A proline in a loop just beyond a short helical stretch marked one edge of the site on this target, a DUF2513 domain-containing protein from Pseudoramibacter. The binder was an antibody Fv. All structures and binding effects here were inferred by computation; none was observed.

Target: MKLNNDCVRDILLCIEGLSFGQTLEIPDLLNAYPQYSEDELTYTCLKLSEANLIECQIYTYINMSVPGISRIMDLTSEGHQFINKIRDKTVWAKIKSKLPEAVINSIPALIQAINSLAMK

Starting design: VH: EVQLVESGGGLVQPGGSLRLSCAASGFISFLSQMNWVRQAPGKGLEWVSYITAVDGDTYYADSVKGRFTISRDNAKNSLYLQMNSLRAEDTAVYYCARAVYHDVRGGRYPVMEYWGQGTLVTVSS VL: DIVMTQSPLSLPVTPGEPASISCRSSQSLLDSNGVNLLDWYLQKPGQSPQLLIYLASYRLSGVPDRFSGSGSGTDFTLKISRVEAEDVGVYYCMQDYGLPTFGQGTRLEIK

In silico complex, binder last:
Amino acid sequence: MKLNNDCVRDILLCIEGLSFGQTLEIPDLLNAYPQYSEDELTYTCLKLSEANLIECQIYTYINMSVPGISRIMDLTSEGHQFINKIRDKTVWAKIKSKLPEAVINSIPALIQAINSLAMK
Amino acid sequence: EVQLVESGGGLVQPGGSLRLSCAASGFISFLSQMNWVRQAPGKGLEWVSYITAVDGDTYYADSVKGRFTISRDNAKNSLYLQMNSLRAEDTAVYYCARAVYHDVRGGRYPVMEYWGQGTLVTVSS
Amino acid sequence: DIVMTQSPLSLPVTPGEPASISCRSSQSLLDSNGVNLLDWYLQKPGQSPQLLIYLASYRLSGVPDRFSGSGSGTDFTLKISRVEAEDVGVYYCMQDYGLPTFGQGTRLEIK
């Protein structure tokens, strides 16, 4: 499944807006962003967690081919630093126009590309 | 179960101020577009304001622009309407409404599916 | 602002008979995706408004199938195939192409 950069930003903004101690489940994200499938939301959350931008409670049963998400908890410190660079809609539109569209298919690569652009 | 409960209505003199509250339960209100809609006694519905999900952009009807401010408190799961410089024509029942997004033909459309019971605001000398 | 005009403003109906309510907008409500941004509400006596039809023709889950919406662009119709006593109230159309505006309402009465 390809990484959708708008889905990445949307999930990070949702988590940032939560009150301390509030958590999300995948159905909460589906209600807010019905344009994304359950698979796309789950995939994006897993990739954000692997990149240490968010904290998730992940579960695996013996017969599962991919992990499930029970809860989406909070942004990490790295997540906060990342969202600060892309929060503003105008800034995000400029960043997207400058990203190599064929290249960004991983969160670490996206982070590096955004950090390079943020150097002005 | 989705519930919306408005409060803070009452009698106020012209030029006065009042703050309405809408307590939400059964959903995270920050993740929905939230609306205020009013109905003057014996009259039709008039949309007043909404605040967008997540980004929190605010929009107002021309009749209230500059006098009313919509806001929310995510910790309390609550929506507010600060009403200043009140006029007799602001007399109405004020409803809080939650919009649910629908994905249709690749577009994302908010639709006011859930409504509170309303709170009465009376502006009279 | 987009002006929404409903007709009739008062609609007396014999129970079991069909009813039809017209809603006209001052400009097209059809967006670039081919979706009509028009919703229908019912306000029963003493109650809050309730959504019936969204985006011109989609019936909300739990709304009886005797309710249907049709139309496109500037002209929209809500139909009730067989009016029941519980359908009494005021029906509003609302556009969301621009900032939301409601029609004046159509009062449906039994008689």

H: and L: denote the antibody's heavy and light chains, each numbered sequentially; unprefixed residues belong to the target. Initially, CDR-H3 lay against Ala32 through Gln35, including that proline, Pro34. CDR-H1 covered Cys14, Gly17 and Asp28, while CDR-H2 met Leu13 and Lys89. Each variant was made from the reference, the best design up to that point.

## Variant 1

H:Y101F/D103N edited CDR-H3, where H:Tyr101 rested on Ala32 and Pro34, and H:Asp103 on Pro34 and Gln35. Next to the starting design, the variant was predicted to bind far better, and it became the reference. Both new residues kept the same partners, so contacts did not explain the gain. Shedding a hydroxyl and a charge may have made this uncharged patch cheaper to bury.

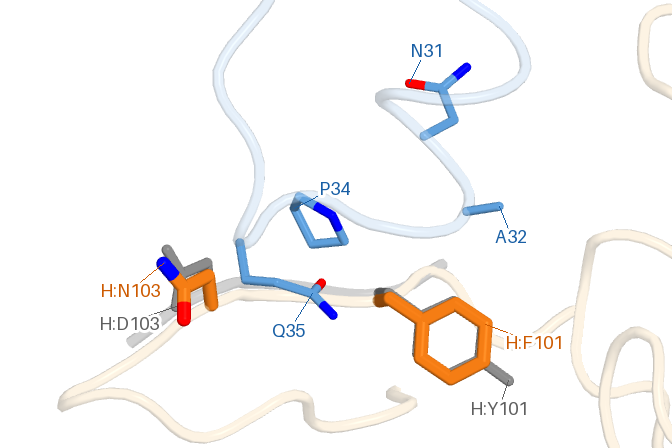
H:Y101F/D103N near Ala32, Pro34 and Gln35, with old side chains gray, new ones orange and target residues blue. Only one of the repeated predictions is pictured each time, with dashes for its possible hydrogen bonds; the text follows the consensus of the predictions, so the two can differ.

## Variant 2

H:I28E/F101M replaced H:Ile28 in CDR-H1, which grazed Gln22, Thr23, Leu24 and Asp28, and H:Phe101, on Ala32 and Pro34. The pair made predicted binding much weaker, and no reliable binding mode emerged. Repulsion between H:Glu28 and Asp28 was one possible cause.

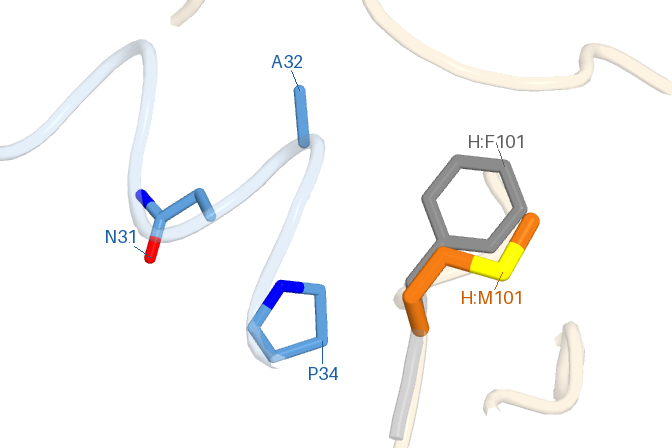
H:F101M near Asn31, Ala32 and Pro34, overlaid on the reference pose.

## Variant 3

H:F101H/N103L changed both residues flanking Pro34. In this variant, the modelled bond with the target was weaker than in the reference. H:Leu103 kept Pro34 and Gln35, but H:His101 held only Pro34, perhaps because its smaller, polar ring covered Ala32 poorly.

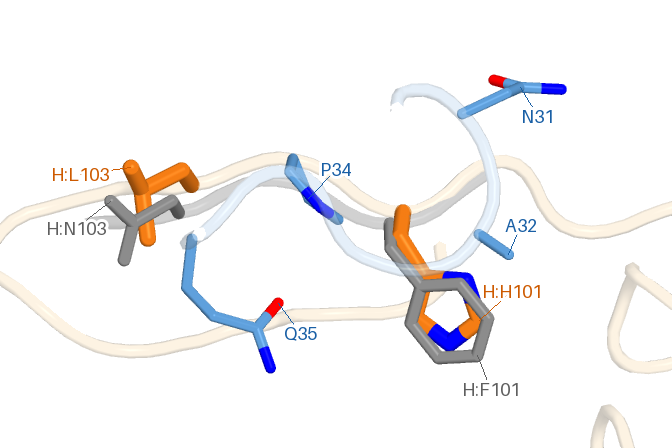
H:F101H/N103L near Asn31, Ala32, Pro34 and Gln35.

## Variant 4

H:F30E/D55S/N103F altered H:Phe30, which lay on Cys14, Gly17 and Leu18; H:Asp55, salt-bridged to Lys89; and H:Asn103, on Pro34 and Gln35. Predicted affinity declined sharply, and the antibody could not be placed with confidence. Putting charge on a nonpolar patch and removing a salt bridge were both plausible costs.

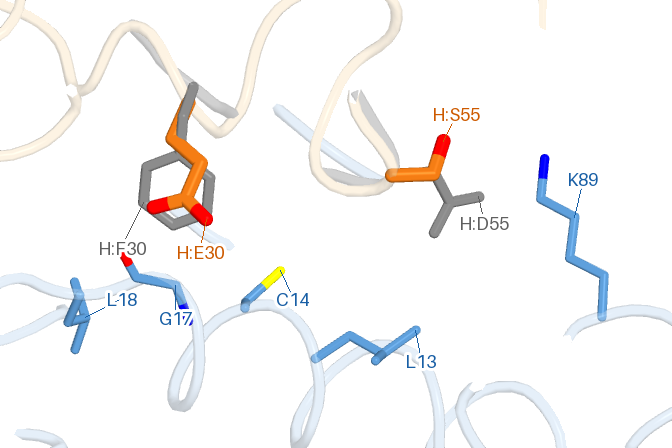
H:F30E/D55S near Leu13, Cys14, Gly17, Leu18 and Lys89, overlaid on the reference pose.

## Variant 5

H:F101R/N103K put positive charges at the positions touching Ala32, Pro34 and Gln35. Checked in silico, it looked like a downgrade. H:Arg101, H:Ser32 and the H:Leu31 backbone hydrogen-bonded to Asn31, while H:Lys103 found no lasting partner. H:Val54 left Leu13 and H:Asp57 lost its Lys89 salt bridge, suggesting that the antibody had shifted toward Asn31 at CDR-H2's expense.

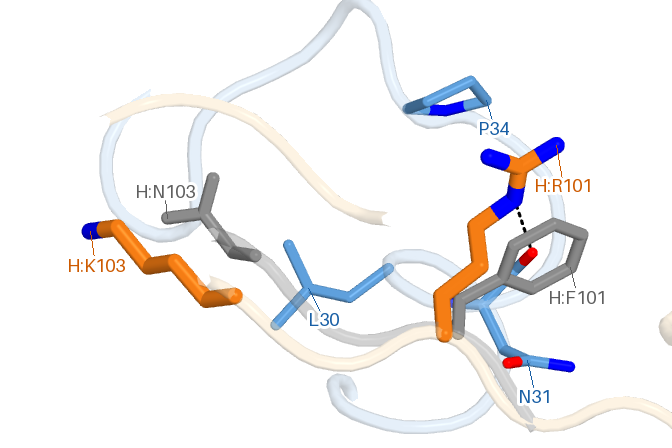
H:F101R/N103K near Leu30, Asn31 and Pro34, with the old binder overlaid on the new pose.

## Variant 6

H:I28T/F30L/D57G changed the residue skimming Leu24, the ring over Cys14, Gly17 and Leu18, and an aspartate paired with Lys89. Next to the reference, it was predicted to bind far worse, with no trustworthy pose. Reduced nonpolar coverage or the missing carboxylate could each have contributed.

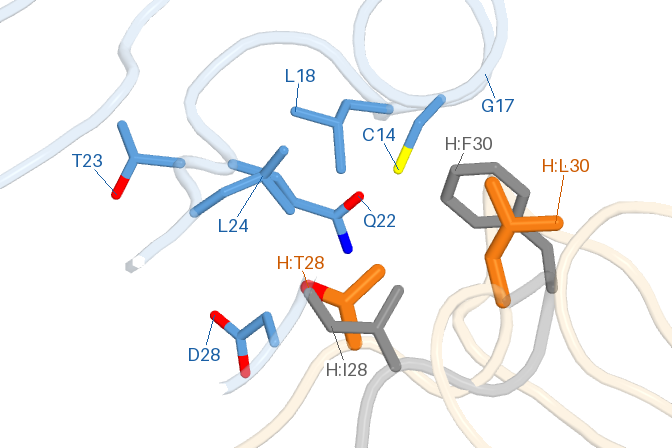
H:I28T/F30L near Cys14, Gly17, Leu18, Leu24 and Asp28.

## Variant 7

H:D55E/D57S/F101K edited both Lys89 partners and the ring on Ala32 and Pro34. Together they made computed binding much weaker. H:Glu55 bridged Arg9 as well as Lys89, but H:Ser57 made no consistent contact and H:Lys101 kept only Pro34. H:Arg108 also traded Tyr33 and its hydrogen bond to the Ala32 backbone for Gln35. These losses apparently outweighed the added bridge.

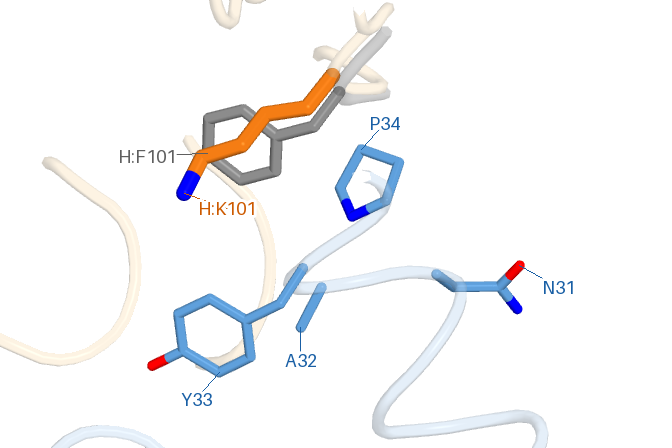
H:F101K near Asn31, Ala32, Tyr33 and Pro34.

## Variant 8

H:I28Y/F30V/R98G replaced the light contact near Leu24, the ring on Cys14, Gly17 and Leu18, and H:Arg98, a CDR-H3 residue without a regular target partner. The modelled bond was far weaker than in the reference, and the placement was uncertain. Valine may have covered too little of the patch, and glycine may have loosened CDR-H3.

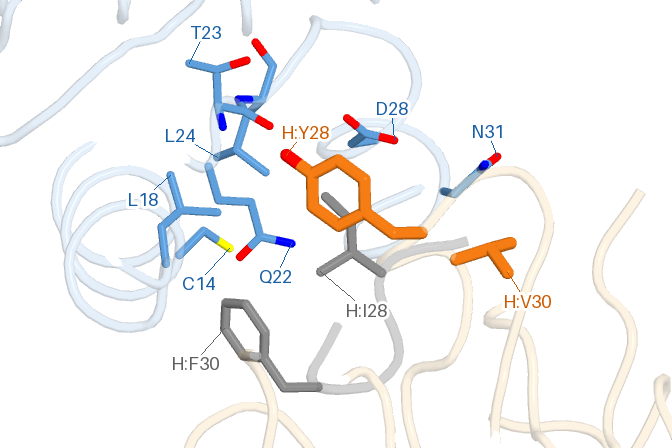
H:I28Y/F30V near Cys14, Leu18, Leu24 and Asp28, overlaid on the reference pose.

## Variant 9

H:I28L/F101M revisited the residue brushing Gln22 through Leu24 and Asp28, and the ring on Ala32 and Pro34. Predicted affinity declined. H:Leu28 remained peripheral, and H:Met101 reached Pro34 but not Ala32. Variant 2 differed only in having glutamate at H:28 and fared worse still, so leucine appeared better tolerated there.

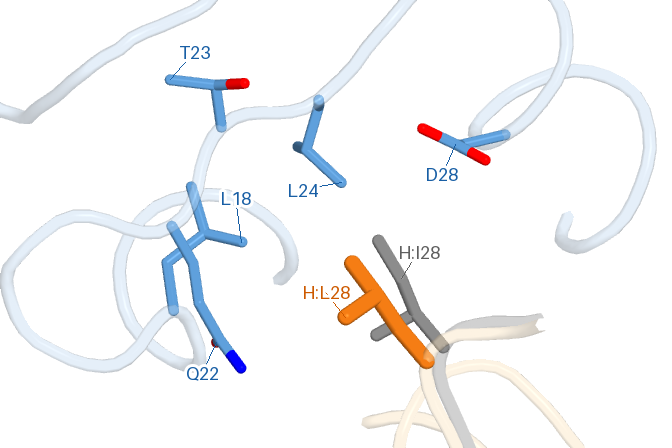
H:I28L near Leu18, Gln22, Thr23, Leu24 and Asp28.

## Variant 10

H:L31M/F101W/R108F changed H:Leu31, on Cys14 and Asp28; H:Phe101, on Ala32 and Pro34; and H:Arg108, which touched Tyr33 and hydrogen-bonded to the Ala32 backbone. In silico, it looked like a major downgrade. H:Met31 added Leu24, Leu29 and Ala32, and H:Trp101 hydrogen-bonded to the Asn31 and Ala32 backbones. H:Phe108 took up Pro34 and Gln35 while H:Asn103 lost both, so the larger rings may have crowded this loop.

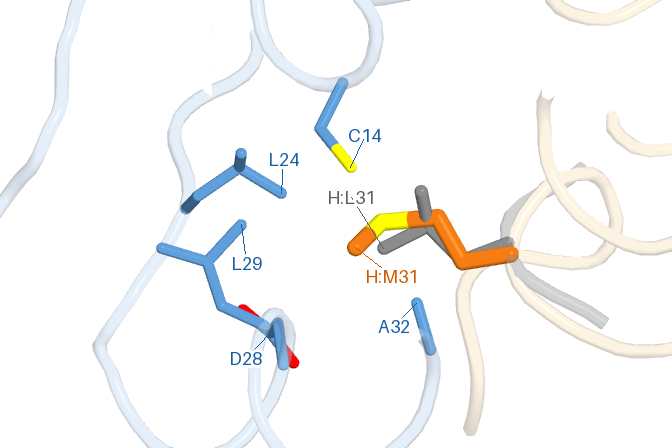
H:L31M near Cys14, Leu24, Asp28, Leu29 and Ala32.

## Variant 11

H:I28V/F101S shrank the side chains beside Leu24 and on Ala32 and Pro34. Next to the reference, the variant was expected to bind far worse, and it settled into no dependable pose. Both edits removed nonpolar surface, but their effects could not be separated.

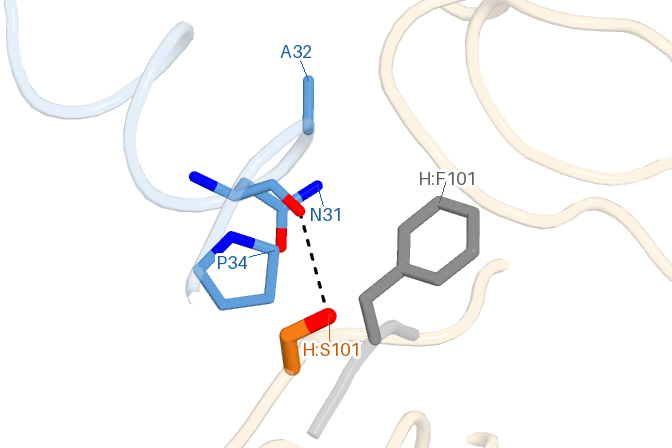
H:F101S near Asn31, Ala32 and Pro34.

## Variant 12

H:L31A/V54F shortened the leucine on Cys14 and Asp28 and enlarged the CDR-H2 valine on Leu13. This made predicted binding much weaker and left the binding mode unresolved. Alanine may have opened a gap over Cys14, and phenylalanine may have been too bulky against the helix.

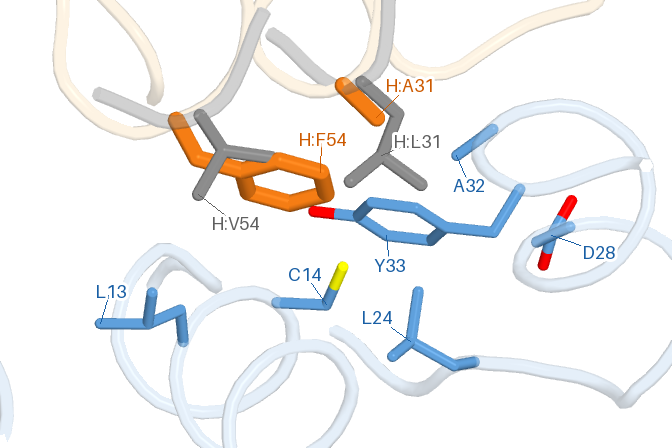
H:L31A/V54F near Leu13, Cys14, Leu24, Asp28 and Ala32, overlaid on the reference pose.

## Variant 13

H:V54S/F101Y placed hydroxyls at the contact with Leu13 and the contact with Ala32 and Pro34. The computed bond was far weaker than in the reference, without a credible pose. The starting design had docked with H:Tyr101, which cast suspicion on a polar serine facing Leu13, though it did not isolate that edit.

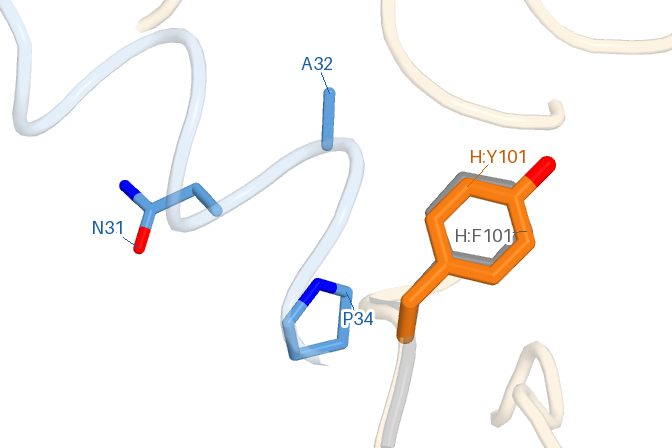
H:F101Y near Asn31, Ala32 and Pro34, overlaid on the reference pose.

## Variant 14

H:F101S/H102T replaced the ring on Ala32 and Pro34 and its neighbor H:His102, which just brushed Pro34. Predicted affinity held about steady, and the reference stayed. H:Ser101 touched only Pro34, and H:Thr102 remained marginal. H:Leu31 picked up Ala32 and H:Val54 gained Cys14 and Tyr33, possibly compensating. A ring at H:101 was therefore dispensable in this setting.

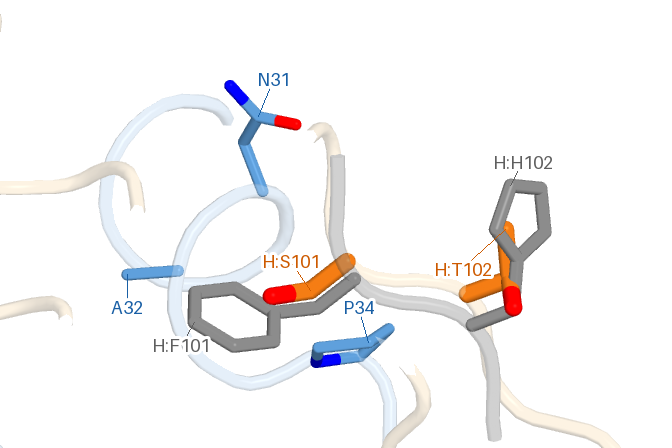
H:F101S/H102T near Asn31, Ala32 and Pro34.

## Variant 15

H:D55E/N103K lengthened an acid paired with Lys89 and the residue on Pro34 and Gln35. Checked in silico, it looked like an upgrade, and it became the reference. H:Glu55 bridged both Arg9 and Lys89 and touched Leu13, H:Lys103 kept Pro34 and Gln35, and H:Val54 gained Cys14. Glutamate's longer reach plausibly helped, with H:Asp57 and H:Phe101 retained here, unlike in variant 7. Neither edit was tested alone.

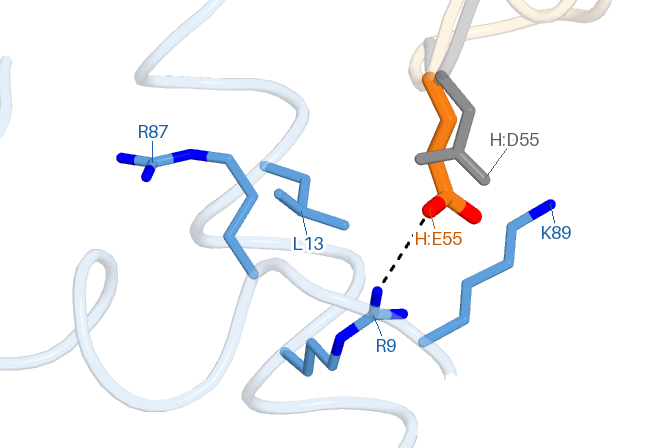
H:D55E near Arg9, Leu13, Arg87 and Lys89.

## Variant 16

H:L31M/G106D/R108V changed the leucine on Cys14 and Asp28, a CDR-H3 glycine away from the interface, and the arginine on Ala32 and Tyr33. Next to the reference, the variant was predicted to bind better, and its edits were kept. H:Met31 again added Leu24, Leu29 and Ala32, H:Val108 moved to Pro34 and Gln35, and H:Asp106 stayed off the target. Framework H:Ala75 lost its hydrogen bond to Ser19. Methionine's broader coverage may have paid off without the bulky CDR-H3 rings of variant 10.

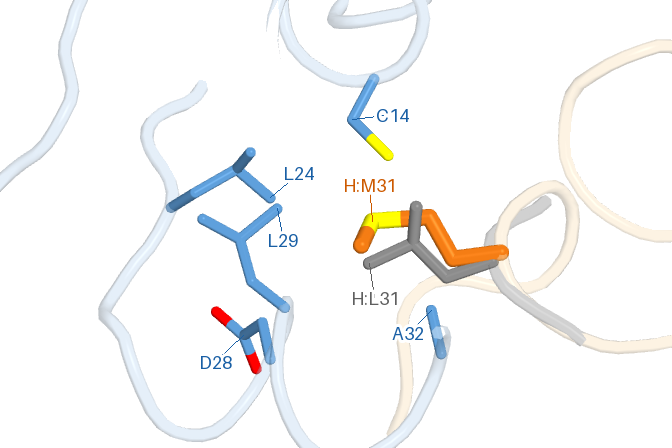
H:L31M near Cys14, Leu24, Asp28, Leu29 and Ala32.

## What the predictions favored

The best design was variant 16, carrying H:L31M/D55E/Y101F/D103K/G106D/R108V. It had a confidently modelled interface and was predicted to bind far better than the start.

Final design: VH: EVQLVESGGGLVQPGGSLRLSCAASGFISFMSQMNWVRQAPGKGLEWVSYITAVEGDTYYADSVKGRFTISRDNAKNSLYLQMNSLRAEDTAVYYCARAVFHKVRDGVYPVMEYWGQGTLVTVSS VL: DIVMTQSPLSLPVTPGEPASISCRSSQSLLDSNGVNLLDWYLQKPGQSPQLLIYLASYRLSGVPDRFSGSGSGTDFTLKISRVEAEDVGVYYCMQDYGLPTFGQGTRLEIK

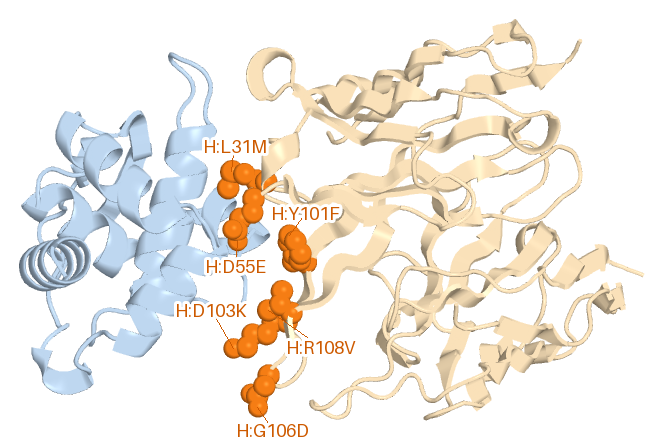
The whole final complex, with the target pale blue, the binder pale orange and side chains that differ from the start as orange spheres.

The heavy chain carried the interface. Because edits always came in groups, most preferences remained inferences.

Around Cys14, the predictions favored nonpolar coverage: H:Phe30 over Gly17 and Leu18, flexible H:Met31 reaching Leu24, Leu29 and Ala32, and compact H:Val54 on Leu13. Every variant that replaced H:Phe30 or H:Val54 lost its pose. Nearby, framework H:Asn74 hydrogen-bonded to the Gly17 backbone.

At the basic edge, they favored two acids. In the final model, H:Glu55 paired with Arg9 and lay against Lys89, while H:Asp57 bridged Lys89.

Around Pro34, they favored H:Phe101, asparagine or lysine at H:103, and a small nonpolar H:Val108, although serine at H:101 was tolerated alongside H:Thr102.

They argued against an acid at H:28 and gave no support to replacing H:Ile28 at all. They also disfavored combinations that removed either CDR-H2 acid, put positive charge at H:101, or set tryptophan at H:101 beside phenylalanine at H:108.